# Design review of a minibinder against FabZ

The target was bacterial 3-hydroxyacyl-[acyl-carrier-protein] dehydratase FabZ.

Target sequence: MTEGSPIKFELVDINAILQTLPHRFPMLLIDRVINIRADYSGIGIKNVTFNEPAFQGHFPERPVYPGVMMIEAMAQTAGVIGIKSVEGTEKPRAVYFLTIDKCKFRKPVLPGDTIEYHMRSLGRRKTMWWFHGDAKVNGQVVAEADVGAMLTD

Starting binder sequence: SEEKMKELKRRLDELYEEAHELNRENEDDDEAFDLNKEVAEFQTKVENGEDVTYEEIEEFLEKAQKRLEEIKKRLAEEQ

Structure prediction before any mutation:
């Protein structure tokens, strides 16, 4: 952290994510985060594949990626952006949602899509933070939301 | 032109960094929080290419920059 400029990371790969977030399979929903300005913004990346657990039930005759999982992935992306010690050993034990606001699902996401979660901080108050997220596939917004969360031990 | 839009986006991003840093340094200040949120929301709208003219971006930048300076002055006086 510098007083006038955010610390930048071009890539936080899956190994670094595992050291940053407590989430694991089947609830770790991002593959990497790129273009991070720590505590400001970044882009989470998810490659959607047919062999994921969600498609067993969502839906057996018509696979479509669940919209609510995209909202969870936005929060995970925001968590990586907000946690400044990417290589640190002190990760939170849990992340609790406070709010999900202004949520819209605009286009279905299918197996084979790559989702970009474009996250930007809306602000912080002590242990609470809010981010705006746009989920994009091929440059088009497929979902959006404002997510607020609290880090806990 | 594309060059003008790129310059306006750069200025907006600089404003965002300033507004966000002000919020981070003053987490209990409602005006700093609100300004940061408004700048972030506007920047997102511009980046997504929806219904914003060059004139609207310039007007936003001018008003938000003025508001940023007013908040900075108030916070400095409270120190």
């Amino acid at each position: 952290m510098t007083e006038g400029s955010p610390i930048k990371f071009e890539l936080v790969d899956i190994n670094a994510i595992l050291q940053t977030l407590p989430h694991r399979f089947p609830m770790l929903l991002i593959d990497r985060v790129i273009n991070i300005r720590a505590d400001y913004s970044g882009i989470g990346i998810k490659n959607v594949t047919f062999n994921e657990p969600a498609f067993q039930g969502h839906f057996p005759e018509r696979p479509v990626y669940p919209g609510v999982m995209m909202i969870e992935a936005m929060a995970q992306t925001a968590g990586v952006i907000g946690i400044k010690s990417v290589e640190g050993t002190e990760k939170p034990r849990a992340v609790y949602f406070l709010t999900i606001d202004k949520c819209k699902f605009r286009k279905p996401v299918l197996p084979g899509d790559t989702i970009e979660y474009h996250m930007r901080s809306l602000g912080r108050r002590k242990t609470m933070w809010w981010f705006h997220g746009d989920a994009k596939v091929n440059g088009q917004v497929v979902a959006e939301a404002d997510v607020g969360a609290m880090l806990t031990d | 032109s594309e060059e003008k839009m790129k310059e306006l986006k750069r200025r907006l991003d600089e404003l965002y960094e300033e507004a966000h840093e002000l919020n981070r340094e003053n987490e209990d200040d409602d005006e700093a929080f609100d300004l940061n949120k408004e700048v972030a929301e506007f920047q997102t709208k511009v980046e997504n290419g929806e219904d914003v003219t060059y004139e609207e971006i310039e007007e936003f930048l001018e008003k938000a920059q003025k508001r940023l300076e007013e908040i900075k002055k108030r916070l400095a006086e409270e120190q």

All structures and binding effects here are model predictions, and experiments might show otherwise.

## Design 1: Y16K+E17F

With Y16K+E17F, in the binder's first helix, predicted binding was far weaker than for the starting design. Binder Y16 had hydrogen-bonded to the target backbone at Y40 and S121 while resting against Y40 and R120; lysine kept only the packing against Y40. Binder F17 touched target S5 and Y40, but the salt bridges from binder E17 and D13 to target R37 disappeared. Either substitution could have been responsible, and the starting design remained the incumbent.

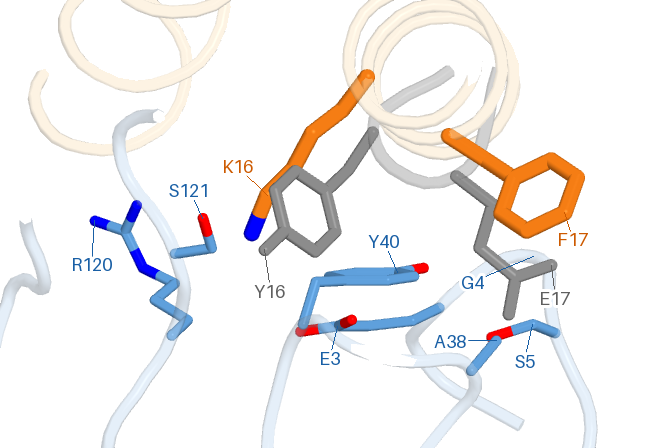
Y16K+E17F near target S5, Y40, R120 and S121, with old side chains in gray, new ones in orange and target residues in blue. These views use one predicted model apiece and draw its polar contacts as dashes; only those that persist from model to model count as bonds in the text.

## Design 2: E27Q+E41L

E27Q+E41L came out ahead in the prediction and became the incumbent. In the binder's loop, Q27 kept the hydrogen bond to the target's K126 backbone, lost the one to R125, and lay against both R124 and R125. In the second helix, E41 had paired with target K102 but also sat near the negatively charged D146. Leucine instead met target L122 and H132. Replacing mixed electrostatics with nonpolar contact may have helped, although neither substitution was tested alone.

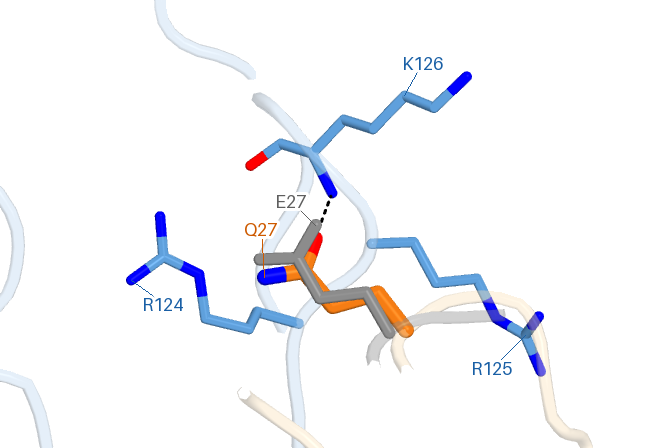
E27Q beside target R124, R125 and K126.

## Design 3: Y16V

Predicted affinity fell sharply with Y16V, and the incumbent stayed. Valine still touched target Y40, but it no longer reached R120 and had no hydroxyl to offer the backbone of Y40 and S121. This single substitution showed how much the prediction depended on the binder's tyrosine, probably for its reach and its hydrogen bonds.

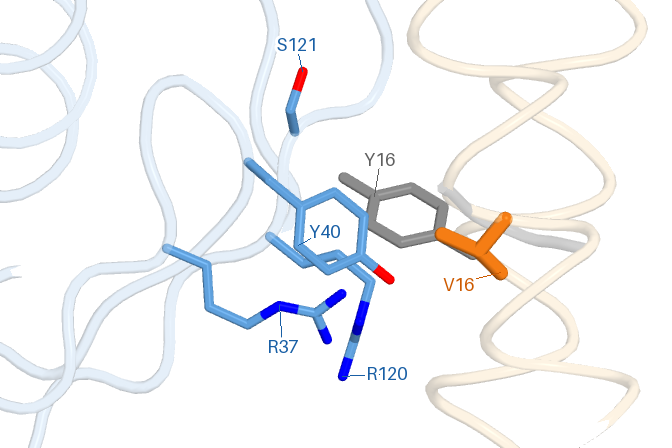
Y16V with target R37, Y40, R120 and S121.

## Design 4: E21Q+D30P

E21Q+D30P left predicted binding about the same and was not kept. In the first helix, Q21 preserved the hydrogen bond to target Y40 and added contact with G4. Proline, early in the second helix, removed the salt bridge from binder D30 to target R125. That bridge appeared dispensable, unless the glutamine made up for it.

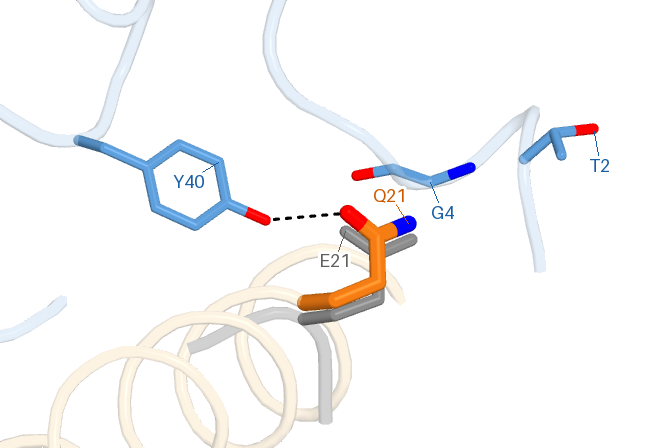
E21Q near target T2, G4 and Y40.

## Design 5: E17F+H20Y

The design carrying E17F+H20Y was expected to be a much weaker binder than the incumbent and was dropped. Binder H20, in the first helix, had hydrogen-bonded to the backbone of target D39; tyrosine still bonded to D39, but no longer to its backbone. F17 again gave up the salt bridge to target R37, and binder Y16 and E21 lost their hydrogen bonds to target Y40. The larger rings may have disturbed the fit around that residue.

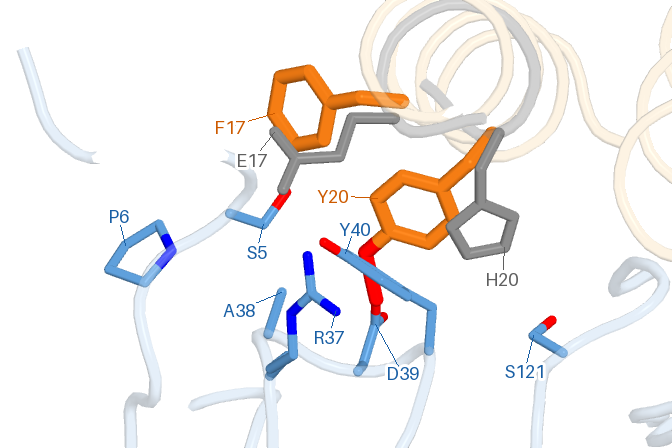
E17F+H20Y among target S5, R37, D39 and Y40.

## Design 6: F33Y+A40Y

F33Y+A40Y, in the second helix, came out far behind in the prediction and was discarded. Binder F33 had nestled against target G123, R125 and W130, and binder A40 against target R120. The altered binder could not be placed reliably, so no new contacts could explain the result. A hydroxyl at position 33 or a much larger side chain at position 40 may not have had room.

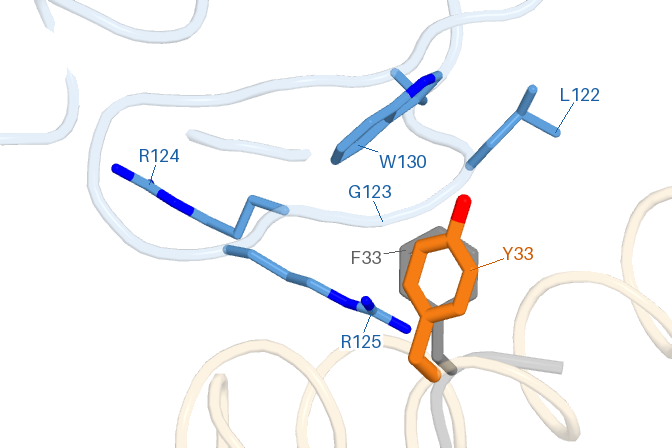
F33Y with target G123, R125 and W130.

## Design 7: E17M+N23Q

Predicted affinity rose with E17M+N23Q, and both first-helix substitutions entered the incumbent. Methionine kept contact with target Y40 while giving up P6 and the salt bridge to R37. Glutamine, one methylene longer than asparagine, retained the hydrogen bond to the target's R124 backbone and also reached G123. Binder H20 gained contact with target D39. The added packing was a plausible cause, though the credit could not be divided. Losing the E17 salt bridge thus seemed an incomplete explanation for the designs containing E17F.

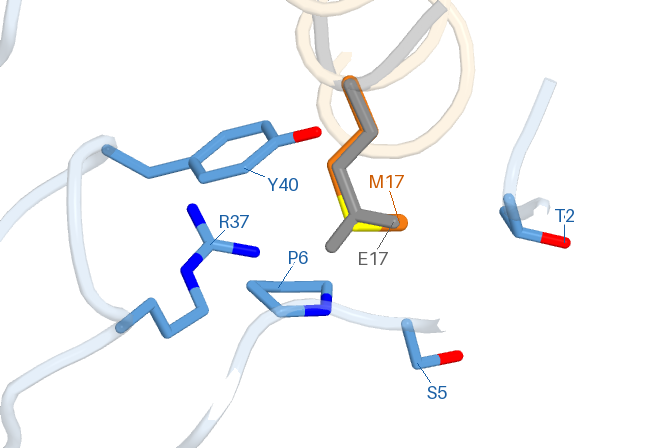
E17M near target P6, R37 and Y40.

## Design 8: D13K+L41I

D13K+L41I was expected to hurt binding badly, so the incumbent stood. In the first helix, lysine replaced a salt bridge to target R37 with a nearby positive charge. Isoleucine at binder position 41 kept contact with target L122 but lost H132. Binder Y16 also lost its hydrogen bond to the target's Y40 backbone. Charge repulsion and the different branching of isoleucine could each have contributed.

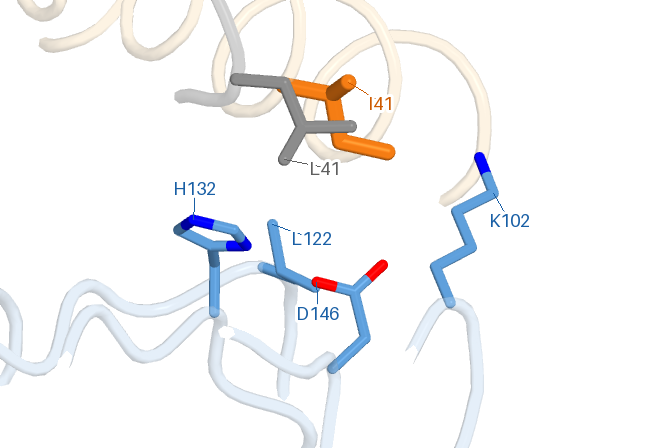
L41I with target K102, L122, H132 and D146.

## Design 9: L22Y+L41H

L22Y+L41H came out about level with the incumbent in the prediction and was not adopted. Binder position 22, in the first helix, made no lasting target contact with either side chain. H41 lay against target L122 and H132, as leucine had, and added a hydrogen bond to D146. This suggested that covering that patch mattered more than being strictly hydrophobic.

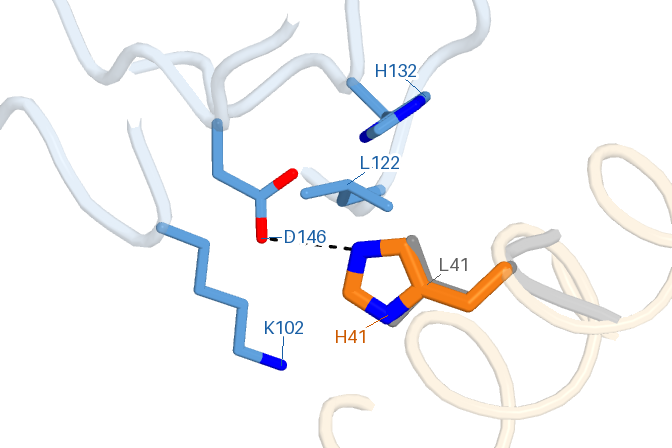
L41H beside target L122, H132 and D146.

## Design 10: R24A+N48L

Predicted binding was weaker with R24A+N48L, and neither substitution was kept. Binder N48, in the second helix, had hydrogen-bonded to target D134 and K136, whereas leucine only grazed them and V141. Binder R24, in the first helix, had made only marginal contact in the incumbent, and alanine did likewise. The lost hydrogen bonds were therefore the likelier cause.

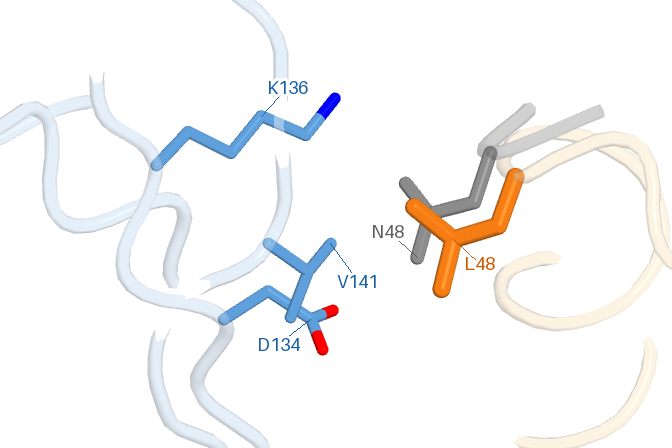
N48L near target D134, K136 and V141.

## Design 11: N36V

N36V made little difference to predicted affinity, and the incumbent was retained. This second-helix asparagine had hydrogen-bonded to the backbone of target L122, while valine only brushed L122 and G123. Binder H20 gained contact with target S121. Either the hydrogen bond contributed little or the new contact offset its loss.

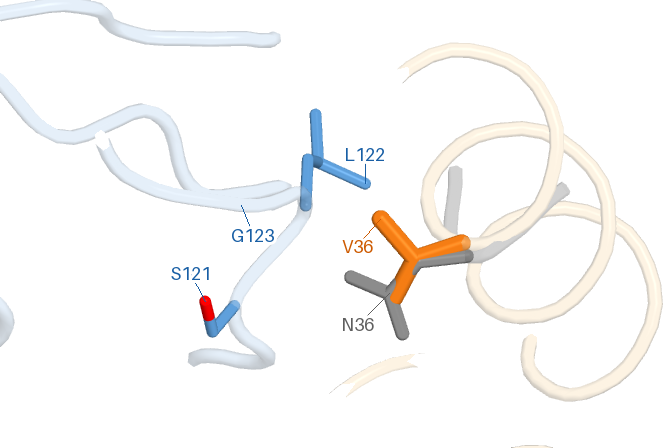
N36V alongside target S121, L122 and G123.

## Design 12: D13W+M17W

D13W+M17W came out behind in the prediction and was set aside. Binder W13 rested against target R37 in place of the salt bridge, and W17 spread across target G4, S5, P6 and Y40. Meanwhile binder A40 and Q43 lost their packing against target R120. The bulky rings may have gained local contact at the expense of how the second helix sat.

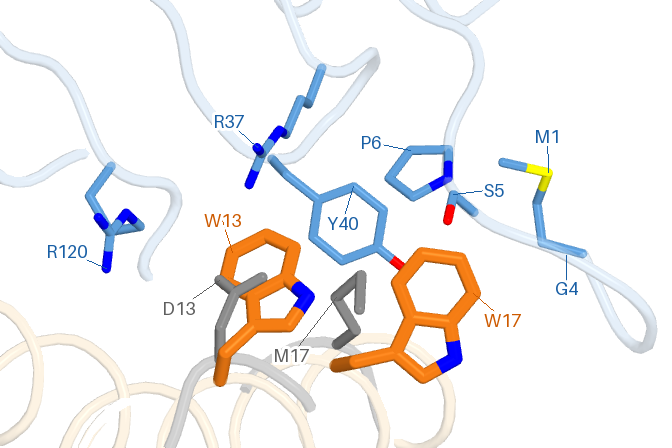
D13W+M17W among target G4, S5, P6, R37 and Y40.

## Design 13: R24W+T44D

With R24W+T44D, predicted binding was essentially unchanged, and the incumbent stayed. Binder W24 settled against target D39 and R124. In the second helix, D44 turned threonine's hydrogen bond with target R120 into a salt bridge and added a hydrogen bond to H132, but it also brought negative charge close to target D134. That repulsion may have cancelled the gains.

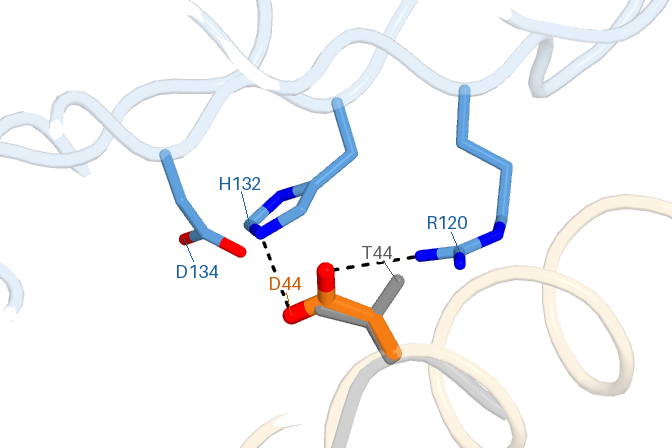
T44D with target R120, H132 and D134.

## Design 14: Y16W+L22Q

Y16W+L22Q was expected to hurt binding and was not carried forward. Tryptophan covered target Y40, S41, R120 and S121, but lacked tyrosine's hydrogen bonds to the target backbone. Binder position 22 again had no stable target contact. Aromatic bulk seemed an inadequate replacement for the hydroxyl, although an effect of L22Q on the binder's own fold could not be excluded.

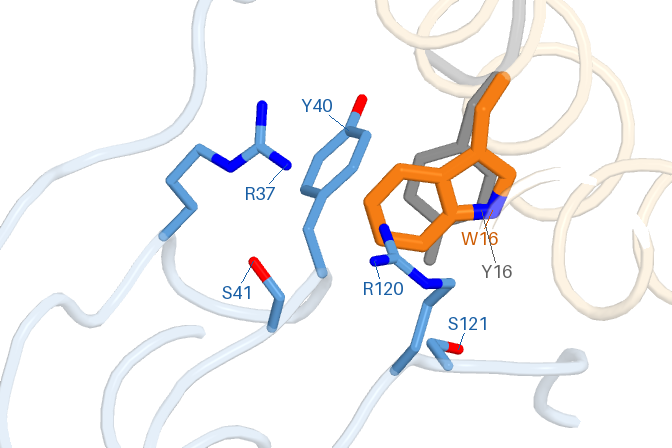
Y16W near target Y40, S41, R120 and S121.

## Design 15: Q43L

Q43L made predicted binding stronger and gave a new incumbent. Glutamine, in the second helix, had both hydrogen-bonded to target R120 and leaned against it; leucine kept only the packing. The contacts alone did not explain the gain. Leucine may have suited the arginine's nonpolar stem, while binder T44 and E47 still supplied polar partners for its charged tip.

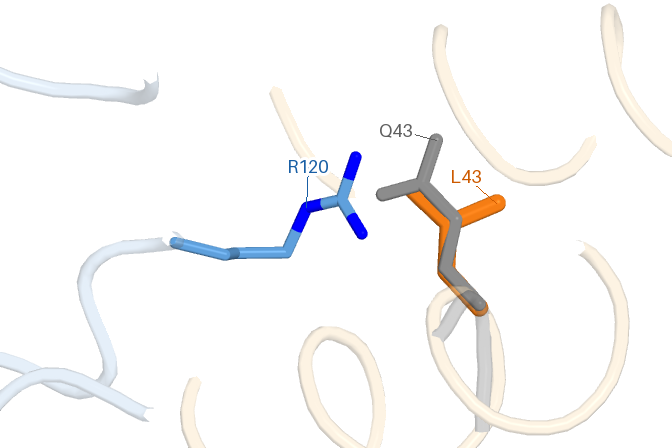
Q43L beside target R120.

## Design 16: E47L

Predicted affinity held roughly steady with E47L, which was not kept. The second-helix glutamate had formed a salt bridge with target R120, which leucine scarcely reached. The bridge apparently added little net benefit, perhaps because pairing charges also costs them contact with water.

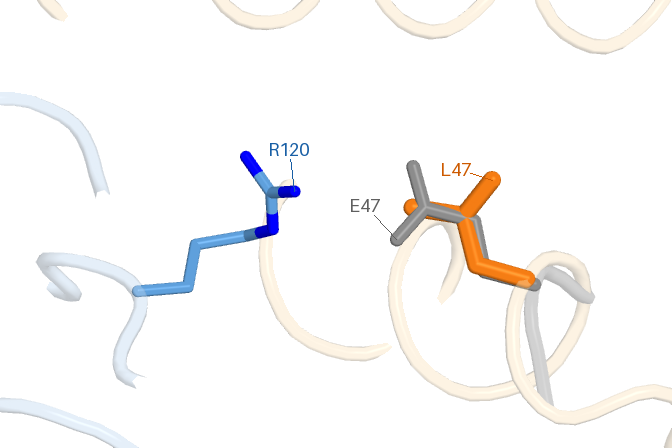
E47L beside target R120.

## E17M+N23Q+E27Q+E41L+Q43L

The best design overall was design 15, which carried E17M+N23Q+E27Q+E41L+Q43L. It was expected to be a much stronger binder than the starting design, and its interface was modelled with confidence.

Final binder sequence: SEEKMKELKRRLDELYMEAHELQRENQDDDEAFDLNKEVALFLTKVENGEDVTYEEIEEFLEKAQKRLEEIKKRLAEEQ

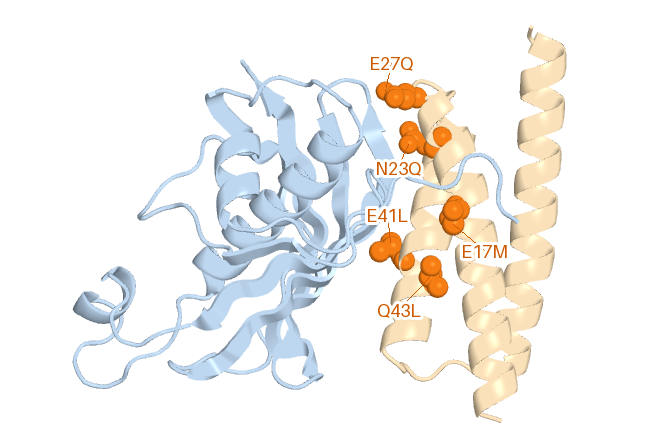
The final complex, with the target in pale blue, the binder in pale orange and the side chains of E17M+N23Q+E27Q+E41L+Q43L as orange spheres.

## What the predictions favored against FabZ

The predictions favored a binder that lay along the target strand from R120 to R125 and against neighboring D39 and Y40. The clearest requirement was tyrosine at binder position 16, which combined ring packing with hydrogen bonds to the target backbone. Binder D13 opposite target R37, H20 at the target's D39 backbone, F33 against target W130, a small A40 beside target R120, and a polar N48 at target D134 and K136 also looked worth keeping, though each was changed only alongside another substitution.

The predicted gains came from uncharged side chains of moderate size. Leucine at binder position 43, against target R120, was the only gain isolated. Methionine at 17, glutamine at 23 and 27, and leucine at 41 arrived in pairs; histidine at 41, which also covered target L122 and H132, appeared acceptable. The polar contacts of binder D30, N36 and E47 seemed negotiable, and adding hydrogen bonds or salt bridges did not by itself ensure a gain.

The predictions argued against replacing binder Y16. On the weaker evidence of paired substitutions, they also disfavored lysine at binder position 13, isoleucine at 41, leucine at 48, tyrosine at 33, and larger aromatic side chains at 13, 17, 20 and 40.